The target is a DUF1433 domain-containing protein from Listeria.

Target sequence: MKHLENRALFNEQKEKVTLYLKHNIPDFKTVTFTNEEFNPIGISIDGYINTDKNLSFTAGKDVKIFSCSDELDKMFKEPRKGYDEILSGLKSYED

Starting minibinder: QEPLKKMNRQMRRSFIIILSAILKAEEEDGKPVLSPKLKSDAQELLYFAKNQNEKKKGGKPVPKEVIEVFDKVVKGEATKKELEELLKKLQ

Here is the predicted structure of the unmutated complex.
């Protein structure tokens, strides 16, 4: 049961990562997930987009933390409409 | 100030989000009182940043100043004043 719960958790998080990529990258076409793991601090999900391994990323839970290659970073739109999403993330810390 | 704005923009976003939440926390003796959830997220962010700088070659490194300030955050040693200054430099 714990393994099935973990699989469902990662699938949910992958959907959130996909949505994040779609909304913030105008040229987004596909995502490929390459790794998923628990670590002492939380979870991480690795992948790349558009079949290009140079467009790589690592995402934390709920996409609150997102690390990526400089090549992928350049594809994100600016200024970020994600500030509304940032405010939503901040509300999750309020109670 | 200029170097902090040149770091990987997605990592910068992550720091702005978490730092903004920390600055809204209640304070004691000029230091934010972090909820367990917020502390865990700060620890995770610091882990991601160090990993990007050392192991995963993701992009432009997170500057040492940011790492050092967040290390203090995790230890409960950072003041809200120095966090406000960091946020200003990131934005």
């Amino acid at each position: 049961m714990k393994h099935l719960e973990n699989r469902a958790l990662f699938n949910e998080q992958k959907e959130k990562v996909t949505l994040y990529l779609k909304h913030n990258i105008p040229d987004f076409k596909t995502v490929t997930f390459t790794n998923e793991e628990f670590n002492p601090i939380g979870i991480s999900i690795d992948g790349y987009i558009n079949t290009d391994k140079n467009l790589s990323f690592t995402a934390g839970k709920d996409v609150k933390i997102f690390s990526c290659s400089d090549e992928l970073d350049k594809m994100f739109k600016e200024p970020r409409k994600g500030y509304d999403e940032i405010l939503s993330g901040l509300k999750s810390y309020e109670d | 100030q200029e170097p902090l704005k040149k770091m990987n923009r997605q990592m910068r976003r992550s720091f702005i989000i978490i730092l903004s939440a920390i600055l809204k926390a209640e304070e004691e003796d000029g230091k934010p009182v972090l909820s367990p959830k917020l502390k865990s997220d700060a620890q995770e962010l610091l882990y991601f940043a160090k990993n990007q700088n050392e192991k995963k070659k993701g992009g432009k490194p997170v500057p040492k100043e940011v790492i050092e300030v967040f290390d203090k955050v995790v230890k409960g040693e950072a003041t809200k004043k120095e966090l406000e200054e960091l946020l200003k430099k990131l934005q």

All structures here were modeled, and every verdict on binding is a prediction drawn from them, not a measurement.

## Step 1: R13H+S20M+K37G

In the binder's first helix, Arg13 lay against target Tyr20 and Ser20 against target Leu90. Its Lys37, in the second helix, touched target Ser92 and Tyr93 but sat near the like charge of target Lys64. The predicted effect was neutral, so the starting design remained the template, the best design so far. His13 met target Arg80, while Met20 and Gly37 found no lasting partner. Lost contacts may have offset the relief from repulsion.

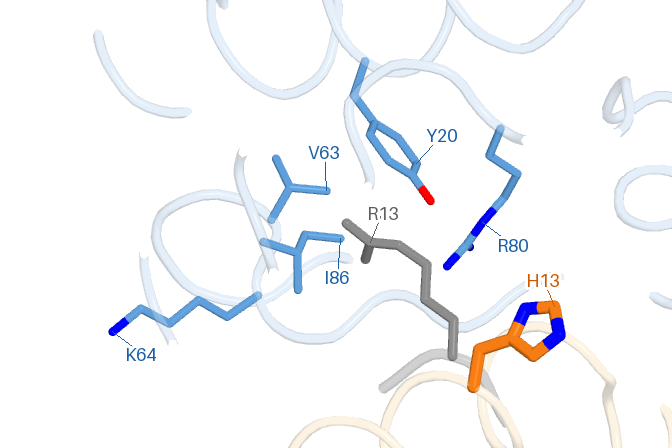
R13H near target Tyr20 and Arg80, with the old side chain gray, the new one orange and target residues blue. Here and below, any dashes link polar atoms that lie close in one sampled model; a bond that most other predictions lack is treated as absent in the text.

## Step 2: K37E

This replacement reversed the charge of binder Lys37, beside target Lys64. It was computed to be favorable and entered the template. Glu37 gave up target Ser92 and Tyr93 and formed a salt bridge with the target lysine. Removing the repulsion may have mattered as much as the bridge itself.

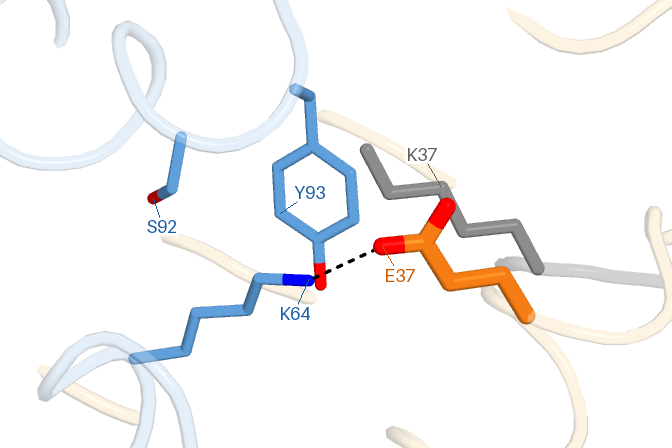
K37E with target Lys64, Ser92 and Tyr93.

## Step 3: R9F+G58M

Binder Arg9, in the first helix, paired with target Asp73, while loop residue Gly58 grazed target residues 67–69. Predicted binding was essentially unchanged, and neither replacement was kept. Phe9 lost the salt bridge, whereas Met58 spread across target Ser56, Phe57 and residues 67–69, so a loss and a gain may have canceled.

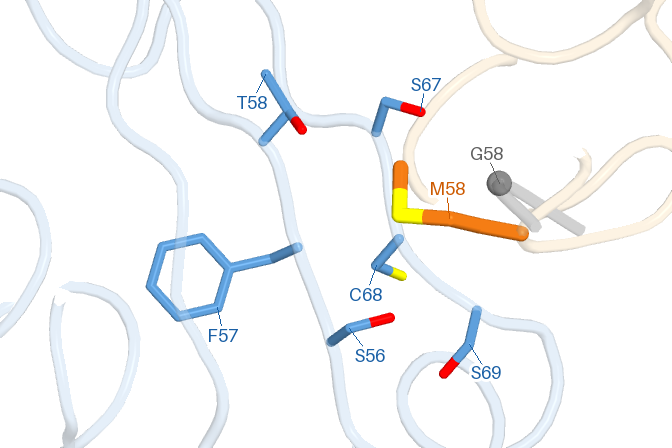
G58M with target Ser56, Phe57 and Cys68.

## Step 4: R13N+E37K+D41E

Binder Arg13 hydrogen-bonded to target Tyr20 and Val63, and the binder's Glu37 and Asp41 both paired with target Lys64. The variant was predicted to bind more weakly and was dropped. Glu41 kept its bridge, but Asn13 made little contact and the binder shifted. Restored repulsion at position 37 probably contributed.

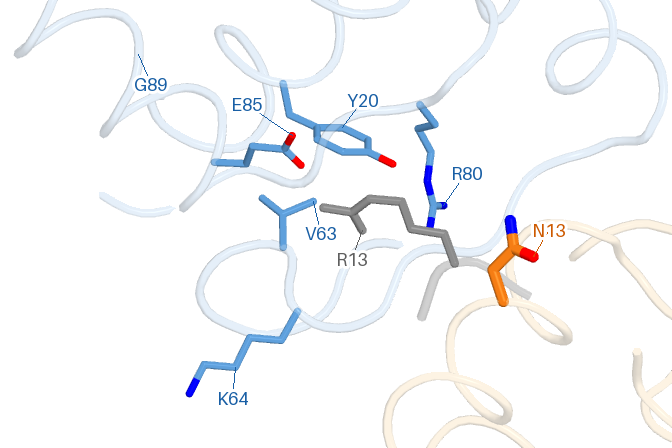
R13N with target Tyr20, Val63 and Arg80.

## Step 5: Q10R+G59K

Binder Gln10 nestled against target Phe66, Cys68 and Phe76 and hydrogen-bonded to target Tyr20. In the binder's loop, Gly59 skimmed target residues 68–70. The predicted effect was negative, so the template stood. Lys59 bonded to target Thr58, and Arg10 paired with target Asp73 but lost target Tyr20 and Cys68. Glutamine may fit this partly aromatic site better.

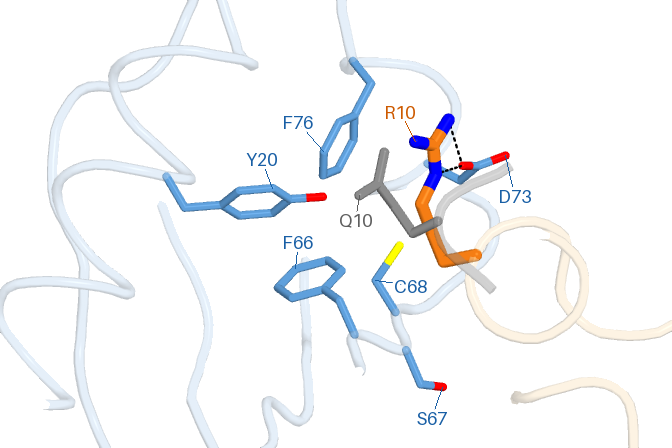
Q10R with target Tyr20, Phe66, Asp73 and Phe76.

## Step 6: N8Y+I18Y+Q52I

Binder Asn8, just before the first helix, hydrogen-bonded to target Asp70 and the backbone of target Cys68. Ile18 touched target Ile65, and Gln52 bonded to target Ser67. The set was computed to be strongly unfavorable and was discarded. Tyr8 and Ile52 offered packing in place of hydrogen bonds, and Tyr18 scarcely reached the target. Losing those bonds is a plausible cause.

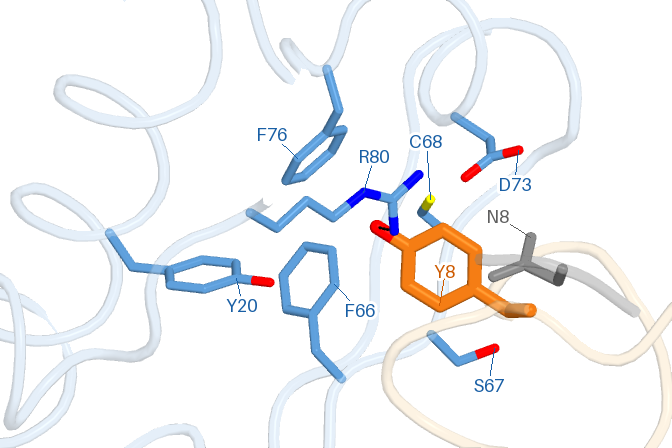
N8Y with target Ser67, Cys68 and Asp73.

## Step 7: I17S+D41W

Binder Ile17 rested on target Gly89, and Asp41 engaged target Lys64 and Tyr93. This design was predicted to bind far more weakly and was set aside. Ser17 lost contact, Trp41 only brushed the target lysine, and the binder moved, losing bonds at positions 8 and 9. Tryptophan's bulk or the missing isoleucine may have unseated it.

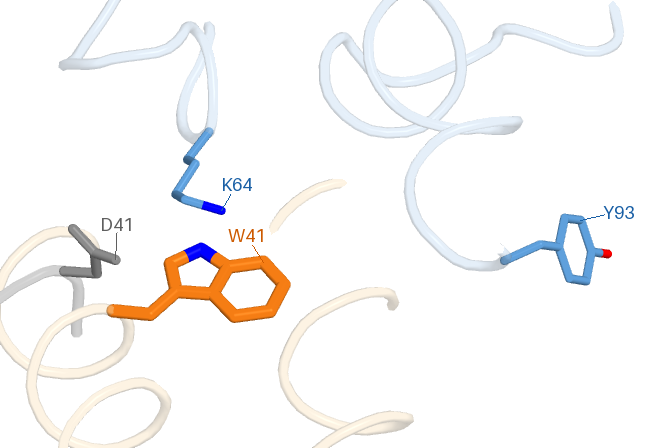
D41W with target Lys64 and Tyr93.

## Step 8: K24E+L45F+Q91T

Leu45, in the binder's second helix, leaned on target Ile65, while binder Lys24 and Gln91 made only glancing contacts. The combination was computed to be unfavorable and was not kept. Glu24 and Thr91 had no stable partners. Phe45 still met target Ile65, but binder Ser14 no longer did, suggesting that the ring disturbed nearby packing.

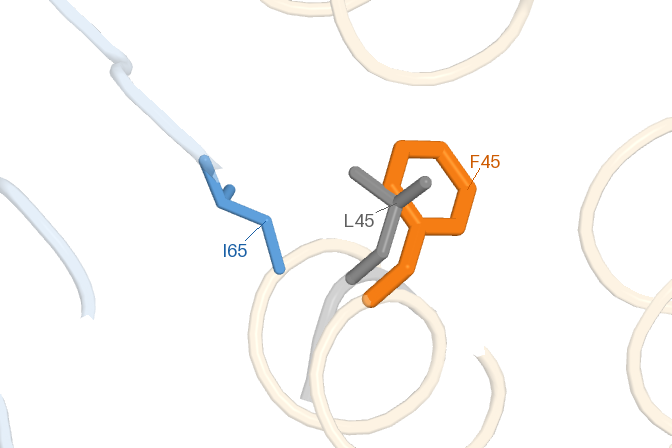
L45F with target Ile65.

## Step 9: N8Y+S20F

Binder Asn8 bonded to target Cys68 and Asp70, and Ser20 lightly touched target Leu90. The predicted effect was strongly negative, leaving the template intact. Phe20 settled against target Leu90. Tyr8 kept the bond to target Asp70 but lost the one to the target backbone, and binder Lys60 lost a bond too. A second large setback involving Tyr8 cast suspicion on it, without isolating it.

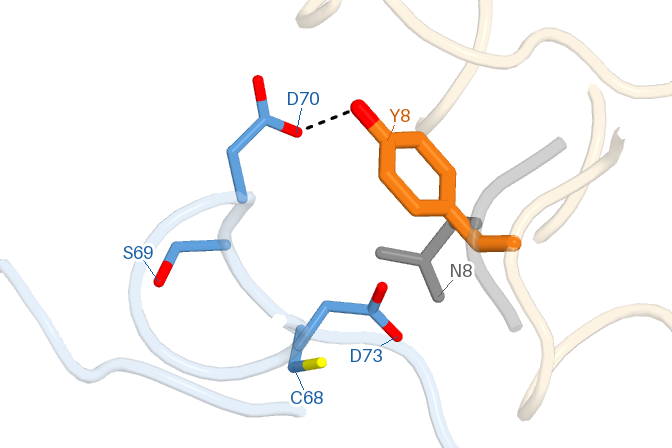
N8Y with target Cys68, Asp70 and Asp73.

## Step 10: F48M+G59R

Phe48, in the binder's second helix, covered target Thr58, Ala59 and Ile65, whereas binder Gly59 hardly engaged. The variant was predicted to bind more tightly and became the template. Met48 held the same patch plus target Gly60. Arg59 lay along target Phe57, Cys68 and Ser69 and hydrogen-bonded to target Thr58 and Ser67. Elsewhere, binder Arg9 and Lys56 gained salt bridges. Arginine's long stem and polar tip probably suited this surface, though methionine may share the credit.

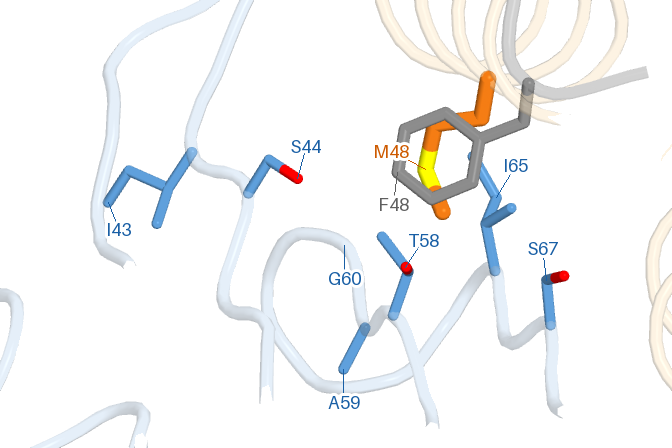
F48M with target Thr58, Ala59, Gly60 and Ile65.

## Step 11: R13F+E37D+K56R

Binder Arg13 now only skirted the target, while Glu37 paired with target Lys64 and Lys56 with target Asp46. The prediction hardly moved, and the template stayed. Phe13 met target Arg80 and Tyr83, and binder Arg56 preserved its bridge. The shorter Asp37 lost its own, which was apparently either dispensable or compensated for.

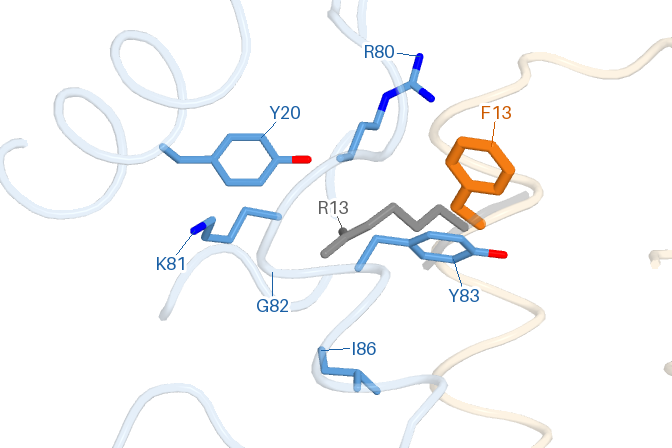
R13F with target Arg80 and Tyr83.

## Step 12: N8F+K24M+K60D

Binder Asn8 bonded to target Cys68, Lys24 paired with target Glu94, and Lys60 held target Asp70. The predicted effect was negative, and the set was dropped. None of the new residues kept a steady contact. Phenylalanine cannot supply asparagine's side-chain hydrogen bond, and Asp60 may have been repelled by target Asp70.

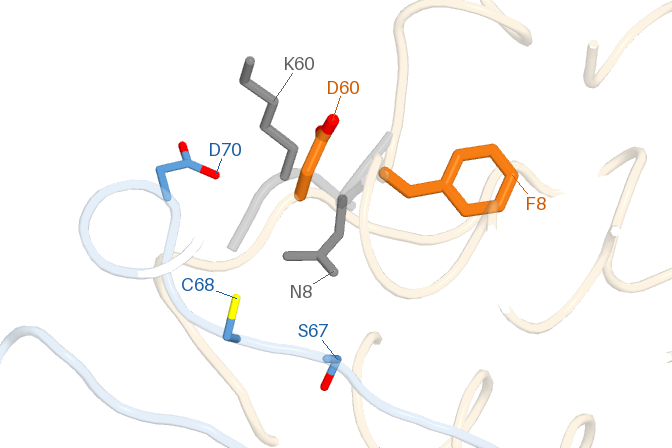
N8F+K60D with target Ser67, Cys68 and Asp70.

## Step 13: D41F

Binder Asp41 formed a salt bridge with target Lys64 and a hydrogen bond with target Tyr93. Its replacement was computed to be neutral and was not adopted. Phe41 packed against target Ile65 instead, while binder Ser14 lost its contacts. New hydrophobic packing perhaps balanced the losses, so an acid seemed optional here.

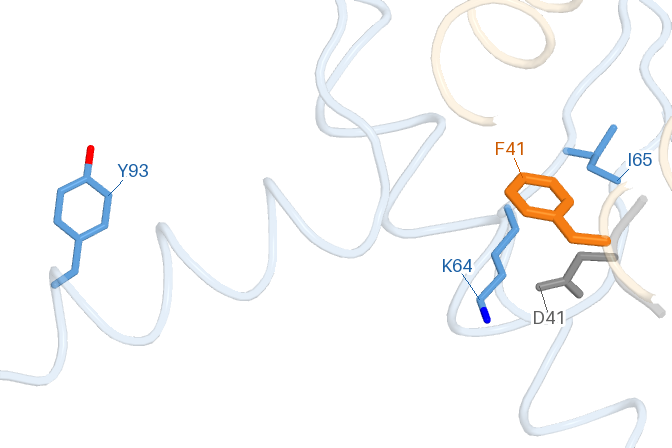
D41F with target Lys64, Ile65 and Tyr93.

## Step 14: M11L

Met11, in the binder's first helix, rested against target Ser67. With leucine, the design was predicted to bind more weakly, so methionine stayed. Leu11 kept that contact and added a backbone bond to target Phe66, but binder Lys60 lost its bond to target Asp70. The branched side chain may have fitted less easily than flexible methionine.

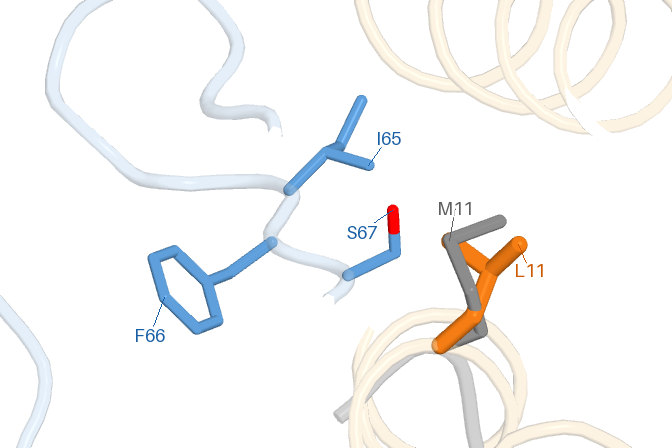
M11L with target Phe66 and Ser67.

## Step 15: R59P

Binder Arg59 bonded to target Thr58 and Ser67 and packed along their neighbors. Predicted binding stayed about level, and the template kept arginine. Pro59 touched only target Ser69, so the contacts do not explain the result. Perhaps either residue steadies the loop relative to glycine, or Met48 supplied much of the gain in step 10.

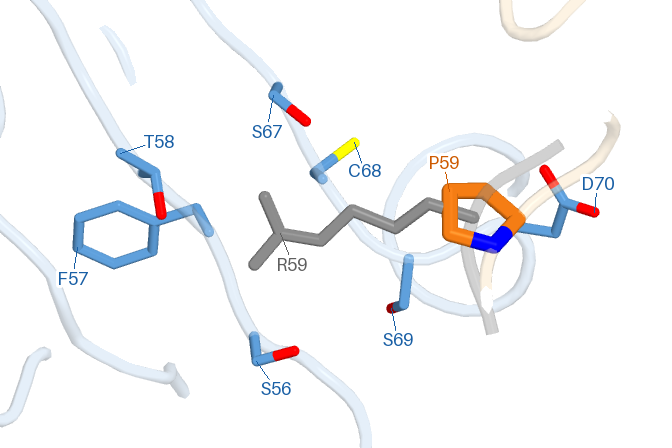
R59P with target Thr58, Ser67 and Ser69.

## Step 16: S14E+L45I+M48F

Binder Ser14, Leu45 and Met48 all touched target Ile65, and the serine also bonded to the backbone of target Phe66. Together the replacements were computed to be unfavorable and were discarded. Ile45 and Phe48 kept the same partners. Glu14 traded the backbone bond for a bridge to target Arg80, and binder Glu37 lost its bridge. The larger residue at position 14 is a reasonable suspect, though unproven.

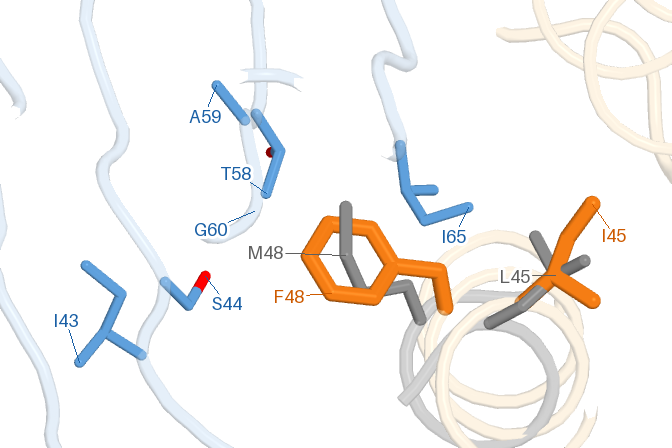
L45I+M48F with target Thr58, Ala59 and Ile65.

## Step 17: R9A

Binder Arg9 bridged target Asp73 and Glu78, despite lying near target Arg80. The predicted effect of shortening it was negative, so arginine remained. Ala9 scarcely reached target Asp73. This acidic patch probably rewards a long, positive side chain, and in step 3 Met58 may have masked the loss of one.

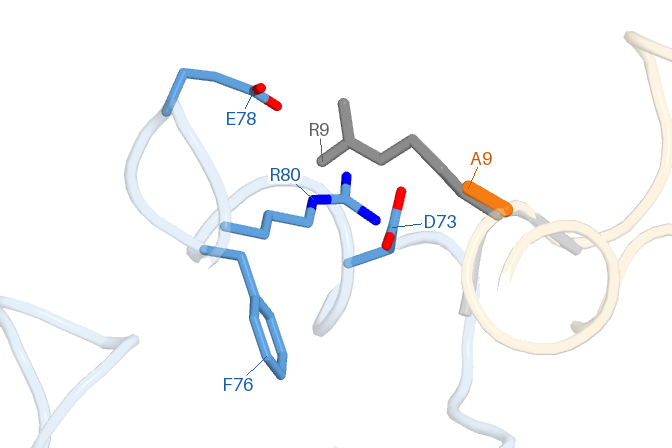
R9A with target Asp73, Glu78 and Arg80.

## Step 18: K6N+Q43M+E44Q

Binder Lys6 had no regular partner. In the second helix, Gln43 touched target Ile41, and Glu44 touched target Ile65 and bonded to the backbone of target Lys61. The predicted effect was positive, and all three replacements joined the template. Asn6 stayed free and Met43 remained on target Ile41. Gln44 kept its partners, adding target Ile41 and a bond to the backbone of target Ile43. An amide both donates and accepts hydrogen bonds, which may suit exposed backbone, although no step separated these replacements.

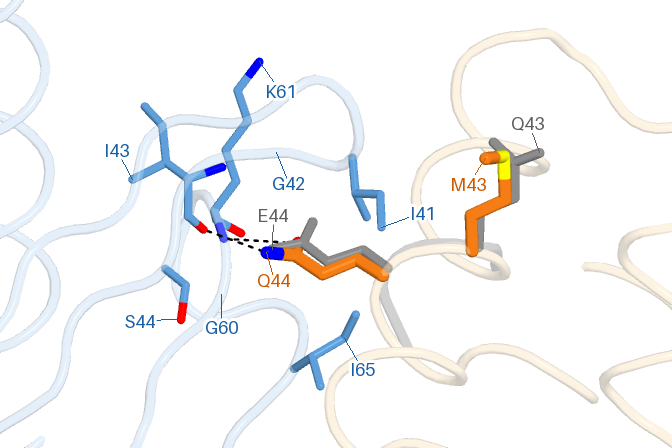
Q43M+E44Q with target Ile41, Ile43, Lys61 and Ile65.

## Step 19: E26I

Glu26 sat in a binder loop with no persistent target contact. The variant was predicted to bind more weakly and was not kept. Ile26 made no lasting contact either, and the mixed gains and losses around the first helix offer no clear explanation.

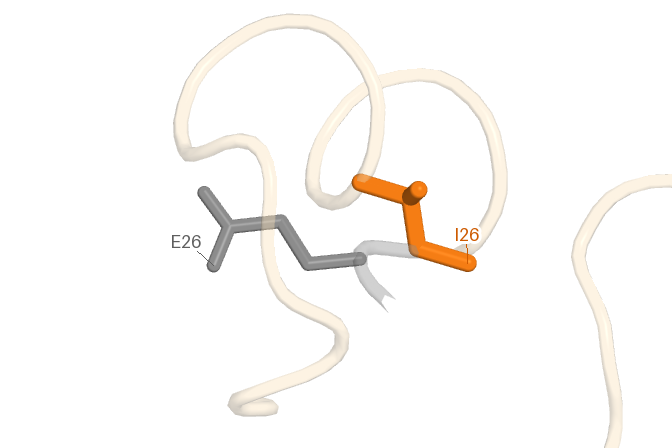
E26I, with no target residue near enough to draw.

## The resulting design

The best design was the template from step 18, carrying K6N+K37E+Q43M+E44Q+F48M+G59R. It was predicted to bind far more tightly than the start, with a confidently modeled interface.

Final sequence: QEPLKNMNRQMRRSFIIILSAILKAEEEDGKPVLSPELKSDAMQLLYMAKNQNEKKKGRKPVPKEVIEVFDKVVKGEATKKELEELLKKLQ

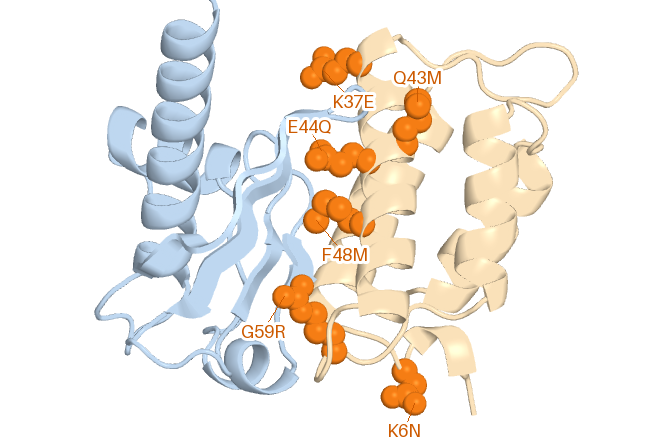
The final complex, with the target pale blue, the binder pale orange and side chains that differ from the start as orange spheres.

## What the predictions favor

In and just before the binder's first helix, the predictions favor a small hydrogen-bonding residue at 8 for the backbone of target Cys68, arginine at 9 for target Asp73 and Glu78, and glutamine at 10 among the target's aromatic rings. They also favor methionine at 11 and probably serine at 14.

In the second helix, they favor an acid at 37 beside target Lys64. Around target Ile41 and Ile65, the preferred binder combination was nonpolar Met43, Leu45 and Met48 with an amide at 44. In the following loop, binder Lys56 met target Asp46, position 59 accepted arginine or proline, and the Lys60 backbone held target Asp70. Binder positions 13 and 41 tolerated some variation.

The predictions argue most directly against binder Lys37, Ala9, Leu11 and Ile26. Aromatic residues at 8 were repeatedly part of unfavorable designs, but like Arg10, Glu14, Trp41 and Phe45, they were tried only alongside other replacements, so the case for avoiding them is less certain.